# Designing a minibinder against Pcc1

The starting design is an 81-residue minibinder that rests its first two helices against the transcription factor Pcc1 from Galdieria.

Target sequence: MESESSTWPCYEEHWVPFASPDLALVALKSIQADPELRPNQVKRILSVQDNSLHVQLYAKDERALRMALQSLQQMIYVVQTAITWFSTDYWKTAA

Starting binder: MNLKILFRAVVELAKSGALSTEPQYEGLVNFVKANMSDNEAIEFLKSLLKEFSEEIKKELLKVIKKKFKDSPDIVEFFEKQ

Backbone model:
């Protein structure tokens, strides 16, 4: 939170729902393992609240914010896909 | 597909208990076979085995050998794991 408003004037937050808090935590840990590509331009804070991945993005400008959001959306999509394809509930339900 | 994120997501699913059954391991190996070259599949699965507990590792190895039975070279590689 230090220097966020003075260094990172652009901000967005998002709530990404999952089927459970455990699955939201899977998403958090999976994405946290991938380091931020441009740490001088973007600060990314991820947390779990209830069934949702809470995303907070701070960026130096709108372009950096938009690029970070797009990258994050792609990572979230991959995690959601993994959950869909490899969960026991998915294979049982699809049958 | 971002393989680094996919790899980590699979590891975290296994740690959480959401990926724990033989049908789930079959789904994972089927996905790997369908979406990767043999070399990519070998490296991806080898790396997964290193991250897994011995219980999960044994189960995944059984499934790998079953699904790759038509590729003796790949089966022999994983026999050494």
């Amino acid at each position: 939170m230090e220097s966020e408003s003075s260094t990172w004037p652009c901000y967005e937050e998002h709530w990404v729902p999952f089927a459970s808090p455990d699955l939201a935590l899977v998403a958090l840990k999976s994405i946290q393992a991938d380091p931020e590509l441009r740490p001088n331009q973007v600060k990314r804070i991820l947390s779990v609240q209830d069934n949702s991945l809470h995303v907070q993005l701070y960026a130096k400008d709108e372009r950096a914010l938009r690029m970070a959001l797009q990258s994050l959306q792609q990572m979230i999509y991959v995690v959601q896909t993994a959950i869909t394809w490899f969960s026991t509930d998915y294979w049982k339900t699809a049958a | 597909m971002n393989l680094k994120i996919l790899f980590r997501a699979v590891v975290e699913l296994a740690k959480s208990g959401a990926l724990s059954t033989e049908p789930q391991y079959e789904g994972l190996v089927n996905f790997v076979k369908a979406n990767m070259s043999d070399n990519e599949a070998i490296e991806f699965l080898k790396s997964l085995l290193k991250e897994f507990s011995e219980e999960i590792k044994k189960e995944l190895l059984k499934v790998i050998k079953k699904k790759f039975k038509d590729s003796p070279d790949i089966v022999e590689f994983f026999e050494k794991q």

On binder helix 1, I5, L6, A9 and L13 cover a nonpolar patch of the target (V26, M75, V78, V79, A82, I83), while R8 and E12 lie along its more polar edge. Binder V10, with Q24, L28 and F31 from helix 2, gathers around target F86.

All structures and outcomes here are computed, so every change in binding is a prediction rather than a measurement. Each candidate is built on the baseline, the best design so far, and compared with it.

1. What does P23→I/Q24→N do to helix 2? Binder P23 grazes target W91, and Q24 lies against target F86 and S87. The candidate is much less likely to bind, by the model. N24 now meets target W85, I23 only brushes W85 and F86, and binder F31 loses F86. Despite new contacts from binder L6 and S20, the fit around that ring probably suffers.

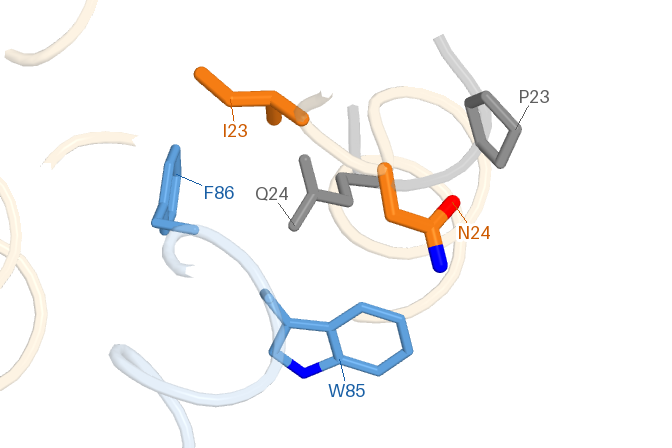
Q24→N and P23→I near target W85 and F86, with the old binder laid onto the new pose; old side chains are gray, new ones orange and target residues blue. Here and below, any dashes link polar atoms that lie close in one sampled model; the description keeps to bonds found in a majority of the models.

2. How does R8→Y/L28→F fare? Binder R8 rests on target S30 and A33, and L28 on target F86. The calculation disfavors the pair. Y8 keeps the arginine's partners and F28 adds target W85, but binder F31 again loses F86. The larger ring at 28 may crowd its neighbor.

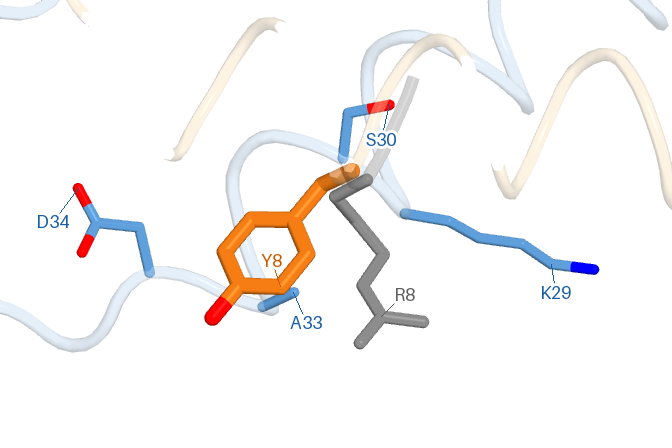
R8→Y beside target K29, S30, A33 and D34.

3. What comes of L19→I/L28→I/A41→Q? Binder L19, in a loop, skims target F86, L28 presses against it, and A41 has no lasting target contact. This candidate ranks higher and becomes the baseline, with all three mutations carried forward. I19 settles against target F86 and S87, I28 keeps F86, and Q41 stays out of the interface. Isoleucine branches closer to the backbone than leucine and may fit better here, though no single mutation can take the credit.

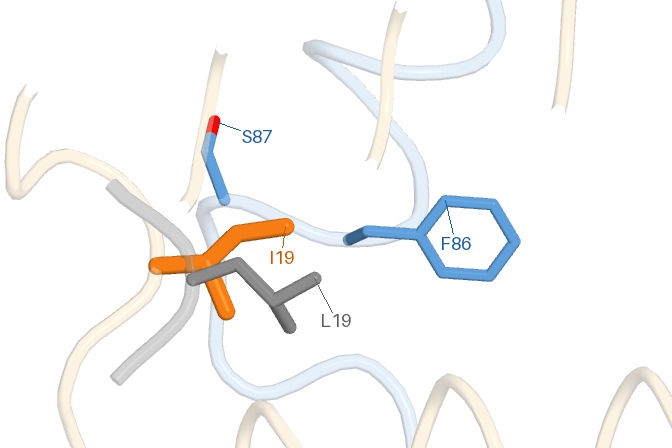
L19→I beside target F86 and S87.

4. What is the effect of E12→W/G27→F? Binder E12 touches target V26 and K29, while G27 makes only glancing contact with target F86. The calculation strongly disfavors the change. W12 keeps the same partners, F27 reaches target W85 and F86, and new polar links appear, including a salt bridge from binder R8 to target D34. These contacts do not explain the decline.

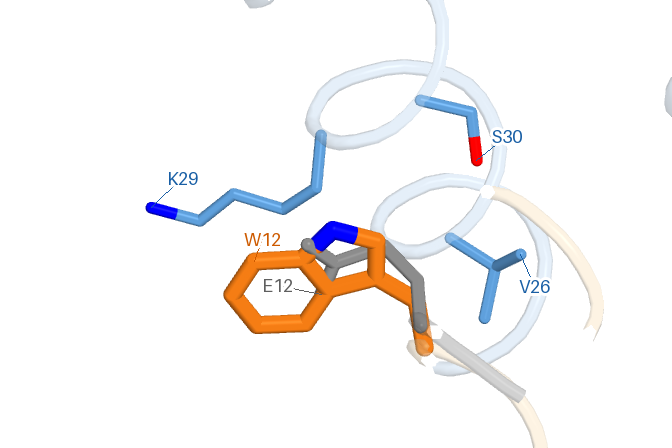
E12→W beside target V26, K29 and S30.

5. Where does L13→I/F31→Q leave the design? Binder L13 sits among target V26, A82 and I83, and F31 lies against target W85 and F86. It ranks far lower. I13 keeps its partners and adds F86, but Q31 trades F86 for target Y90, and binder Q24 loses the hydrogen bond it makes in the baseline to the backbone of target S87. A polar amide is probably a poor substitute for a ring among these aromatics.

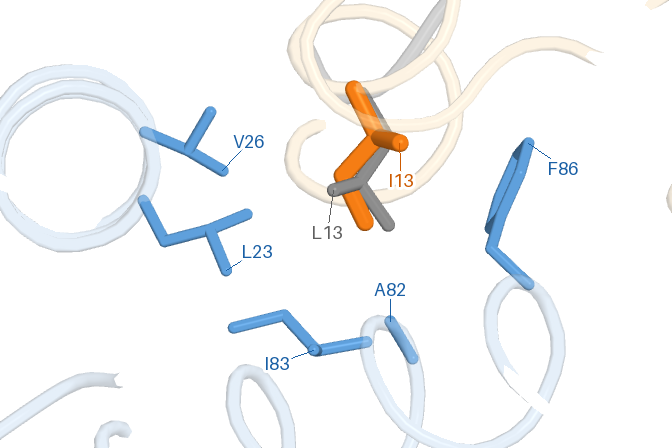
L13→I among target L23, V26, A82, I83 and F86.

6. What happens with S16→M/I19→L? Binder S16 just brushes target V26, and I19 contacts target F86 and S87. By the model, binding becomes much less likely. M16 extends to target D22 and V26, while the restored leucine touches F86 alone. The result fits a preference for isoleucine at 19, although the methionine could also be responsible.

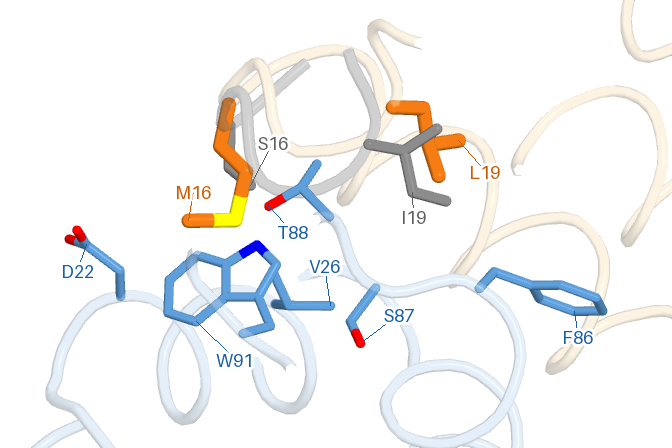
S16→M and I19→L with target D22, V26, F86, S87, T88 and W91.

7. How does the interface respond to P23→N/Q24→W? Binder P23 rests on target W91, and Q24 hydrogen-bonds to the backbone of target S87. The candidate ranks well below the baseline. N23 still meets W91, but W24 finds no stable partner, and binder F31 parts from target F86. Losing the glutamine's hydrogen bond plausibly loosens helix 2.

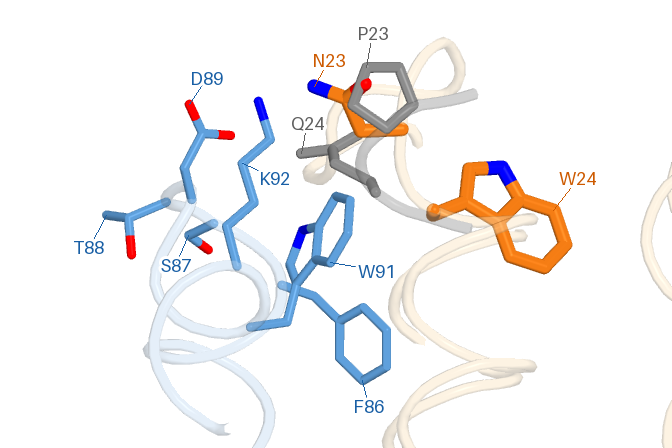
Q24→W and P23→N near target F86, S87, T88, D89, W91 and K92.

8. What follows from E12→D/L13→I/I19→M? Binder E12 touches target V26 and K29, L13 touches V26, A82 and I83, and I19 touches F86 and S87. The trio is heavily disfavored by the calculation, and the binder shifts on the target. The shorter D12 loses K29, I13 again adds F86, and M19 reaches target L23, I83 and F86 but leaves S87. Binder F31 loses F86, so the repacking may come at the expense of helix 2.

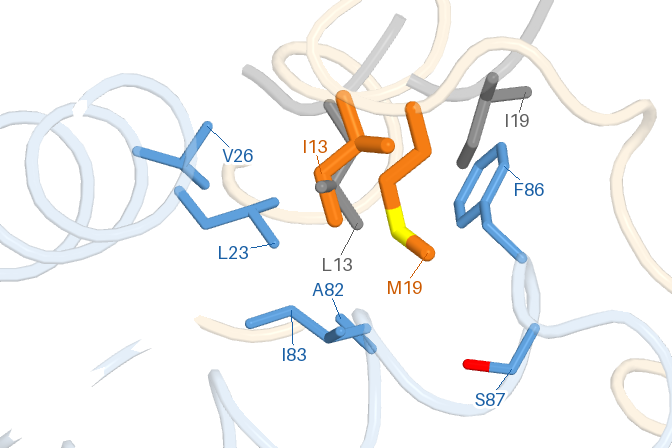
L13→I and I19→M among target L23, V26, A82, I83, F86 and S87.

9. What does A9→G/L13→Y/E26→R bring? Binder A9 lies against target V79, L13 occupies the patch at target V26, A82 and I83, and binder E26 has no regular partner on the target. The candidate is far less likely to bind, by the model, which cannot place it reliably. With no contacts to read, one can only infer that tyrosine overfills the site or that glycine weakens helix 1.

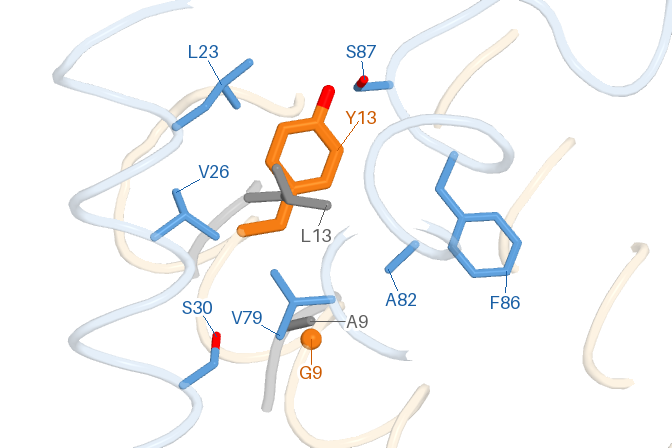
L13→Y and A9→G laid onto the earlier design's pose, with target L23, V26, S30, V79, A82, F86 and S87.

10. How does I5→R/L13→W/I19→F compare? Binder I5 contacts target D34, M75 and V78, L13 meets V26, A82 and I83, and I19 meets F86 and S87. This combination ranks much lower, and its position on the target is uncertain. A charge against nonpolar side chains could be costly, as could large rings in sites that hold smaller residues.

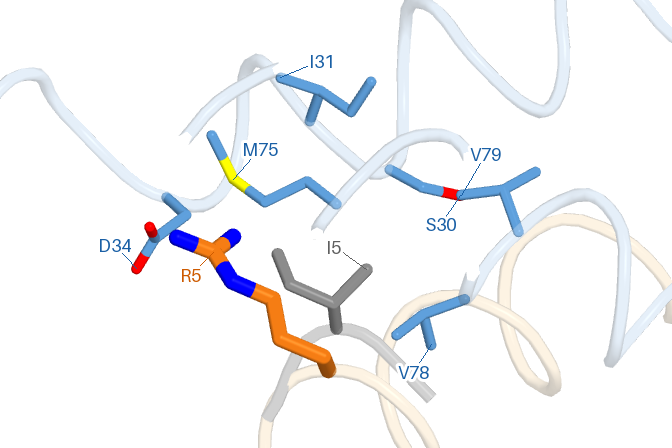
I5→R laid onto the earlier design's pose, with target S30, I31, D34, M75, V78 and V79.

11. What is the result of I5→V/Q24→G? Binder I5 spans target D34, M75 and V78, and Q24 bonds to the backbone of target S87. The calculation disfavors it by a wide margin. V5 falls short of D34, G24 merely grazes F86, and binder L13 and F31 lose target A82 and F86, respectively. Polar links gained by binder R8 and A9 apparently cannot offset the thinner packing and missing S87 bond.

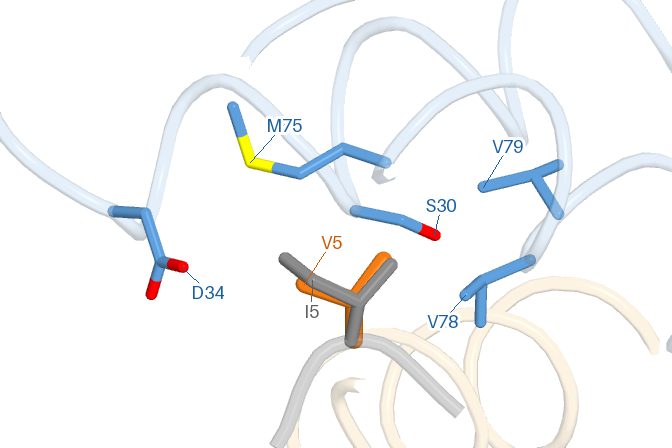
I5→V beside target S30, D34, M75, V78 and V79.

12. What does R8→Y/P23→G change? Binder R8 lies against target S30 and A33, and P23 against target W91. The model finds this candidate more likely to bind, and both mutations join the baseline. Y8 keeps the same partners, while G23 only skims target K92. Binder F31 gains target W91, N30 hydrogen-bonds to that residue's backbone, and the A9 backbone bonds to target S30. Removing the proline may let the W91 loop settle against helix 2. Because Y8 also appears in lower-ranked candidate 2, its own contribution is unclear.

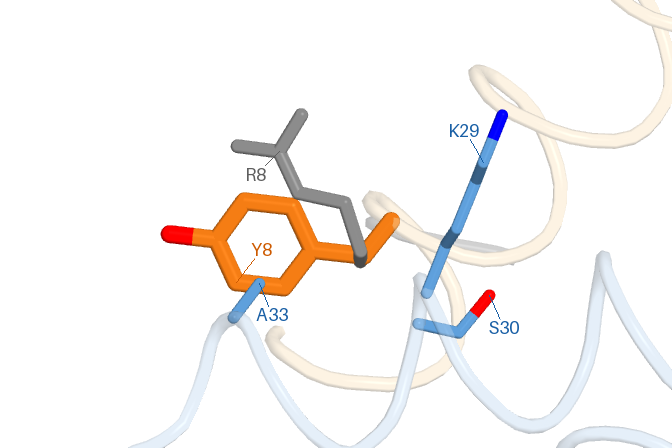
R8→Y beside target K29, S30 and A33.

13. How does the design take K4→R/Q24→Y/I28→H? Binder K4 forms a salt bridge with target D34, Q24 bonds to the target S87 backbone, and I28 touches target F86. Its rank drops sharply, and no dependable binding arrangement emerges. Arginine keeps the charge, so the likelier causes are the loss of glutamine at 24 and a polar histidine beside F86.

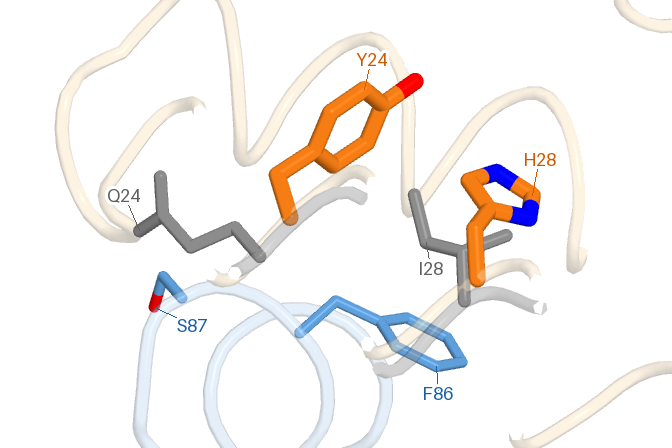
Q24→Y and I28→H laid onto the earlier design's pose, with target F86 and S87.

14. What difference does N2→T/N30→G make? Binder N2 lightly touches target V78, and N30 hydrogen-bonds to the backbone of target W91 and K92. By the model, the candidate is much less likely to bind. T2 still grazes V78, but G30 makes no lasting contact. Binder M1 also loses target T81 and W85, and L6 loses V78. The missing asparagine is a plausible cause, since glycine has no side chain to hold the target loop.

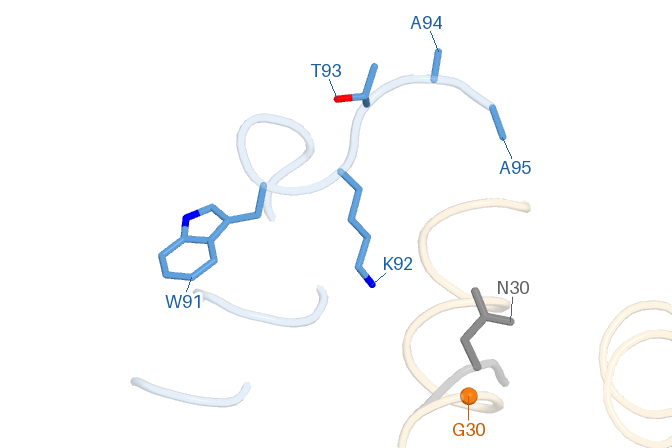
N30→G beside target W91, K92, T93, A94 and A95.

15. How does E12→N/A14→V turn out? Binder E12 rests against target V26 and K29, while A14 has no consistent target contact. The calculation favors the pair, which passes into the baseline. N12 keeps both partners and hydrogen-bonds to target S30, as does the backbone of binder Y8; V14 stays clear of the target. A compact neutral amide may suit this edge better than glutamate, aspartate or tryptophan, though V14 could help indirectly.

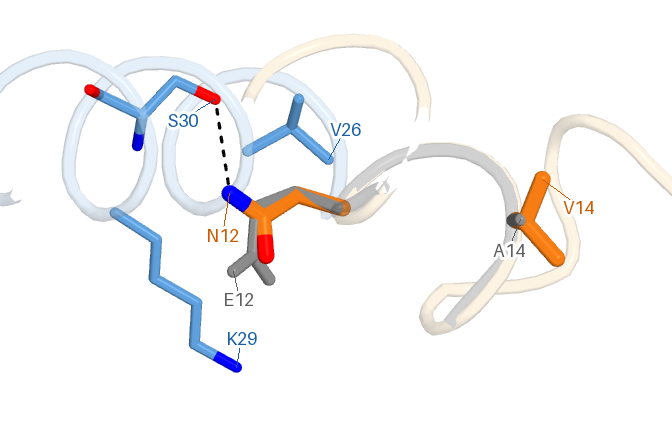
E12→N and A14→V with target V26, K29 and S30.

16. What does I5→K/A34→I do? Binder I5 contacts target D34, M75 and V78, and binder A34 touches target W91. The candidate ranks far lower, with no trustworthy placement on the target. Like arginine, lysine probably sits poorly against M75 and V78 despite the nearby acid, and isoleucine may crowd W91.

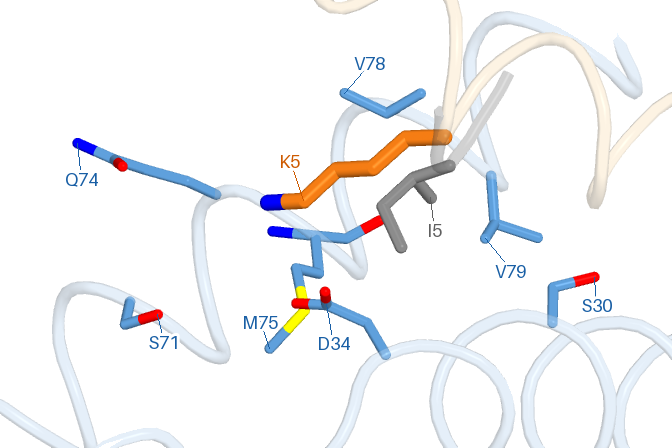
I5→K laid onto the earlier design's pose, with target S30, D34, S71, Q74, M75, V78 and V79.

The best design overall is candidate 15, which carries R8→Y/E12→N/A14→V/L19→I/P23→G/L28→I/A41→Q. It ranks far higher than the start, and its interface is predicted with confidence.

Final binder: MNLKILFYAVVNLVKSGAISTEGQYEGIVNFVKANMSDNEQIEFLKSLLKEFSEEIKKELLKVIKKKFKDSPDIVEFFEKQ

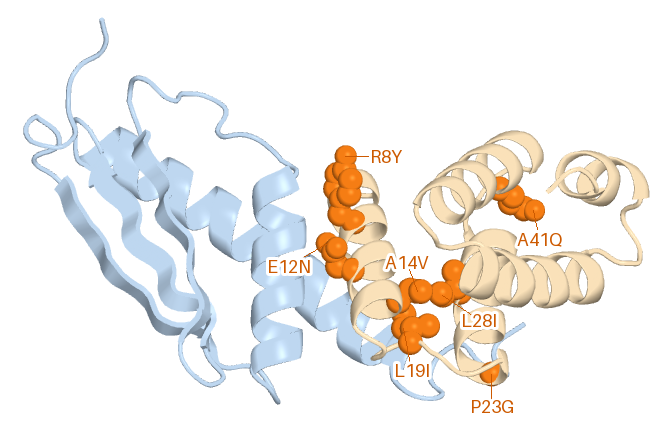
The whole final complex, with the target pale blue, the binder pale orange and side chains that differ from the start as orange spheres.

Since every candidate combines mutations, preferences at single positions remain inferences. On binder helix 1, the predictions favor medium-sized nonpolar side chains: I5 against target M75 and V78, and L13 against V26, A82 and I83, with a small A9 over V79. Around target F86 they favor binder I19, I28 and an aromatic F31, which also meets target W85 and W91. Every candidate that loses the contact between binder 31 and F86 ranks lower.

At the edges, the predictions favor amides that form hydrogen bonds: binder N12 to target S30, Q24 to the S87 backbone, and N30 to the backbone of W91 and K92. The best design also has binder K4 paired with target D34 and glycine at 23. What the predictions suggest avoiding is a positive charge or a shorter side chain at binder 5, replacing L13 or Q24, stripping the side chain from 30, and adding rings at 12, 19, 27 or 28, even where they offer extra contact.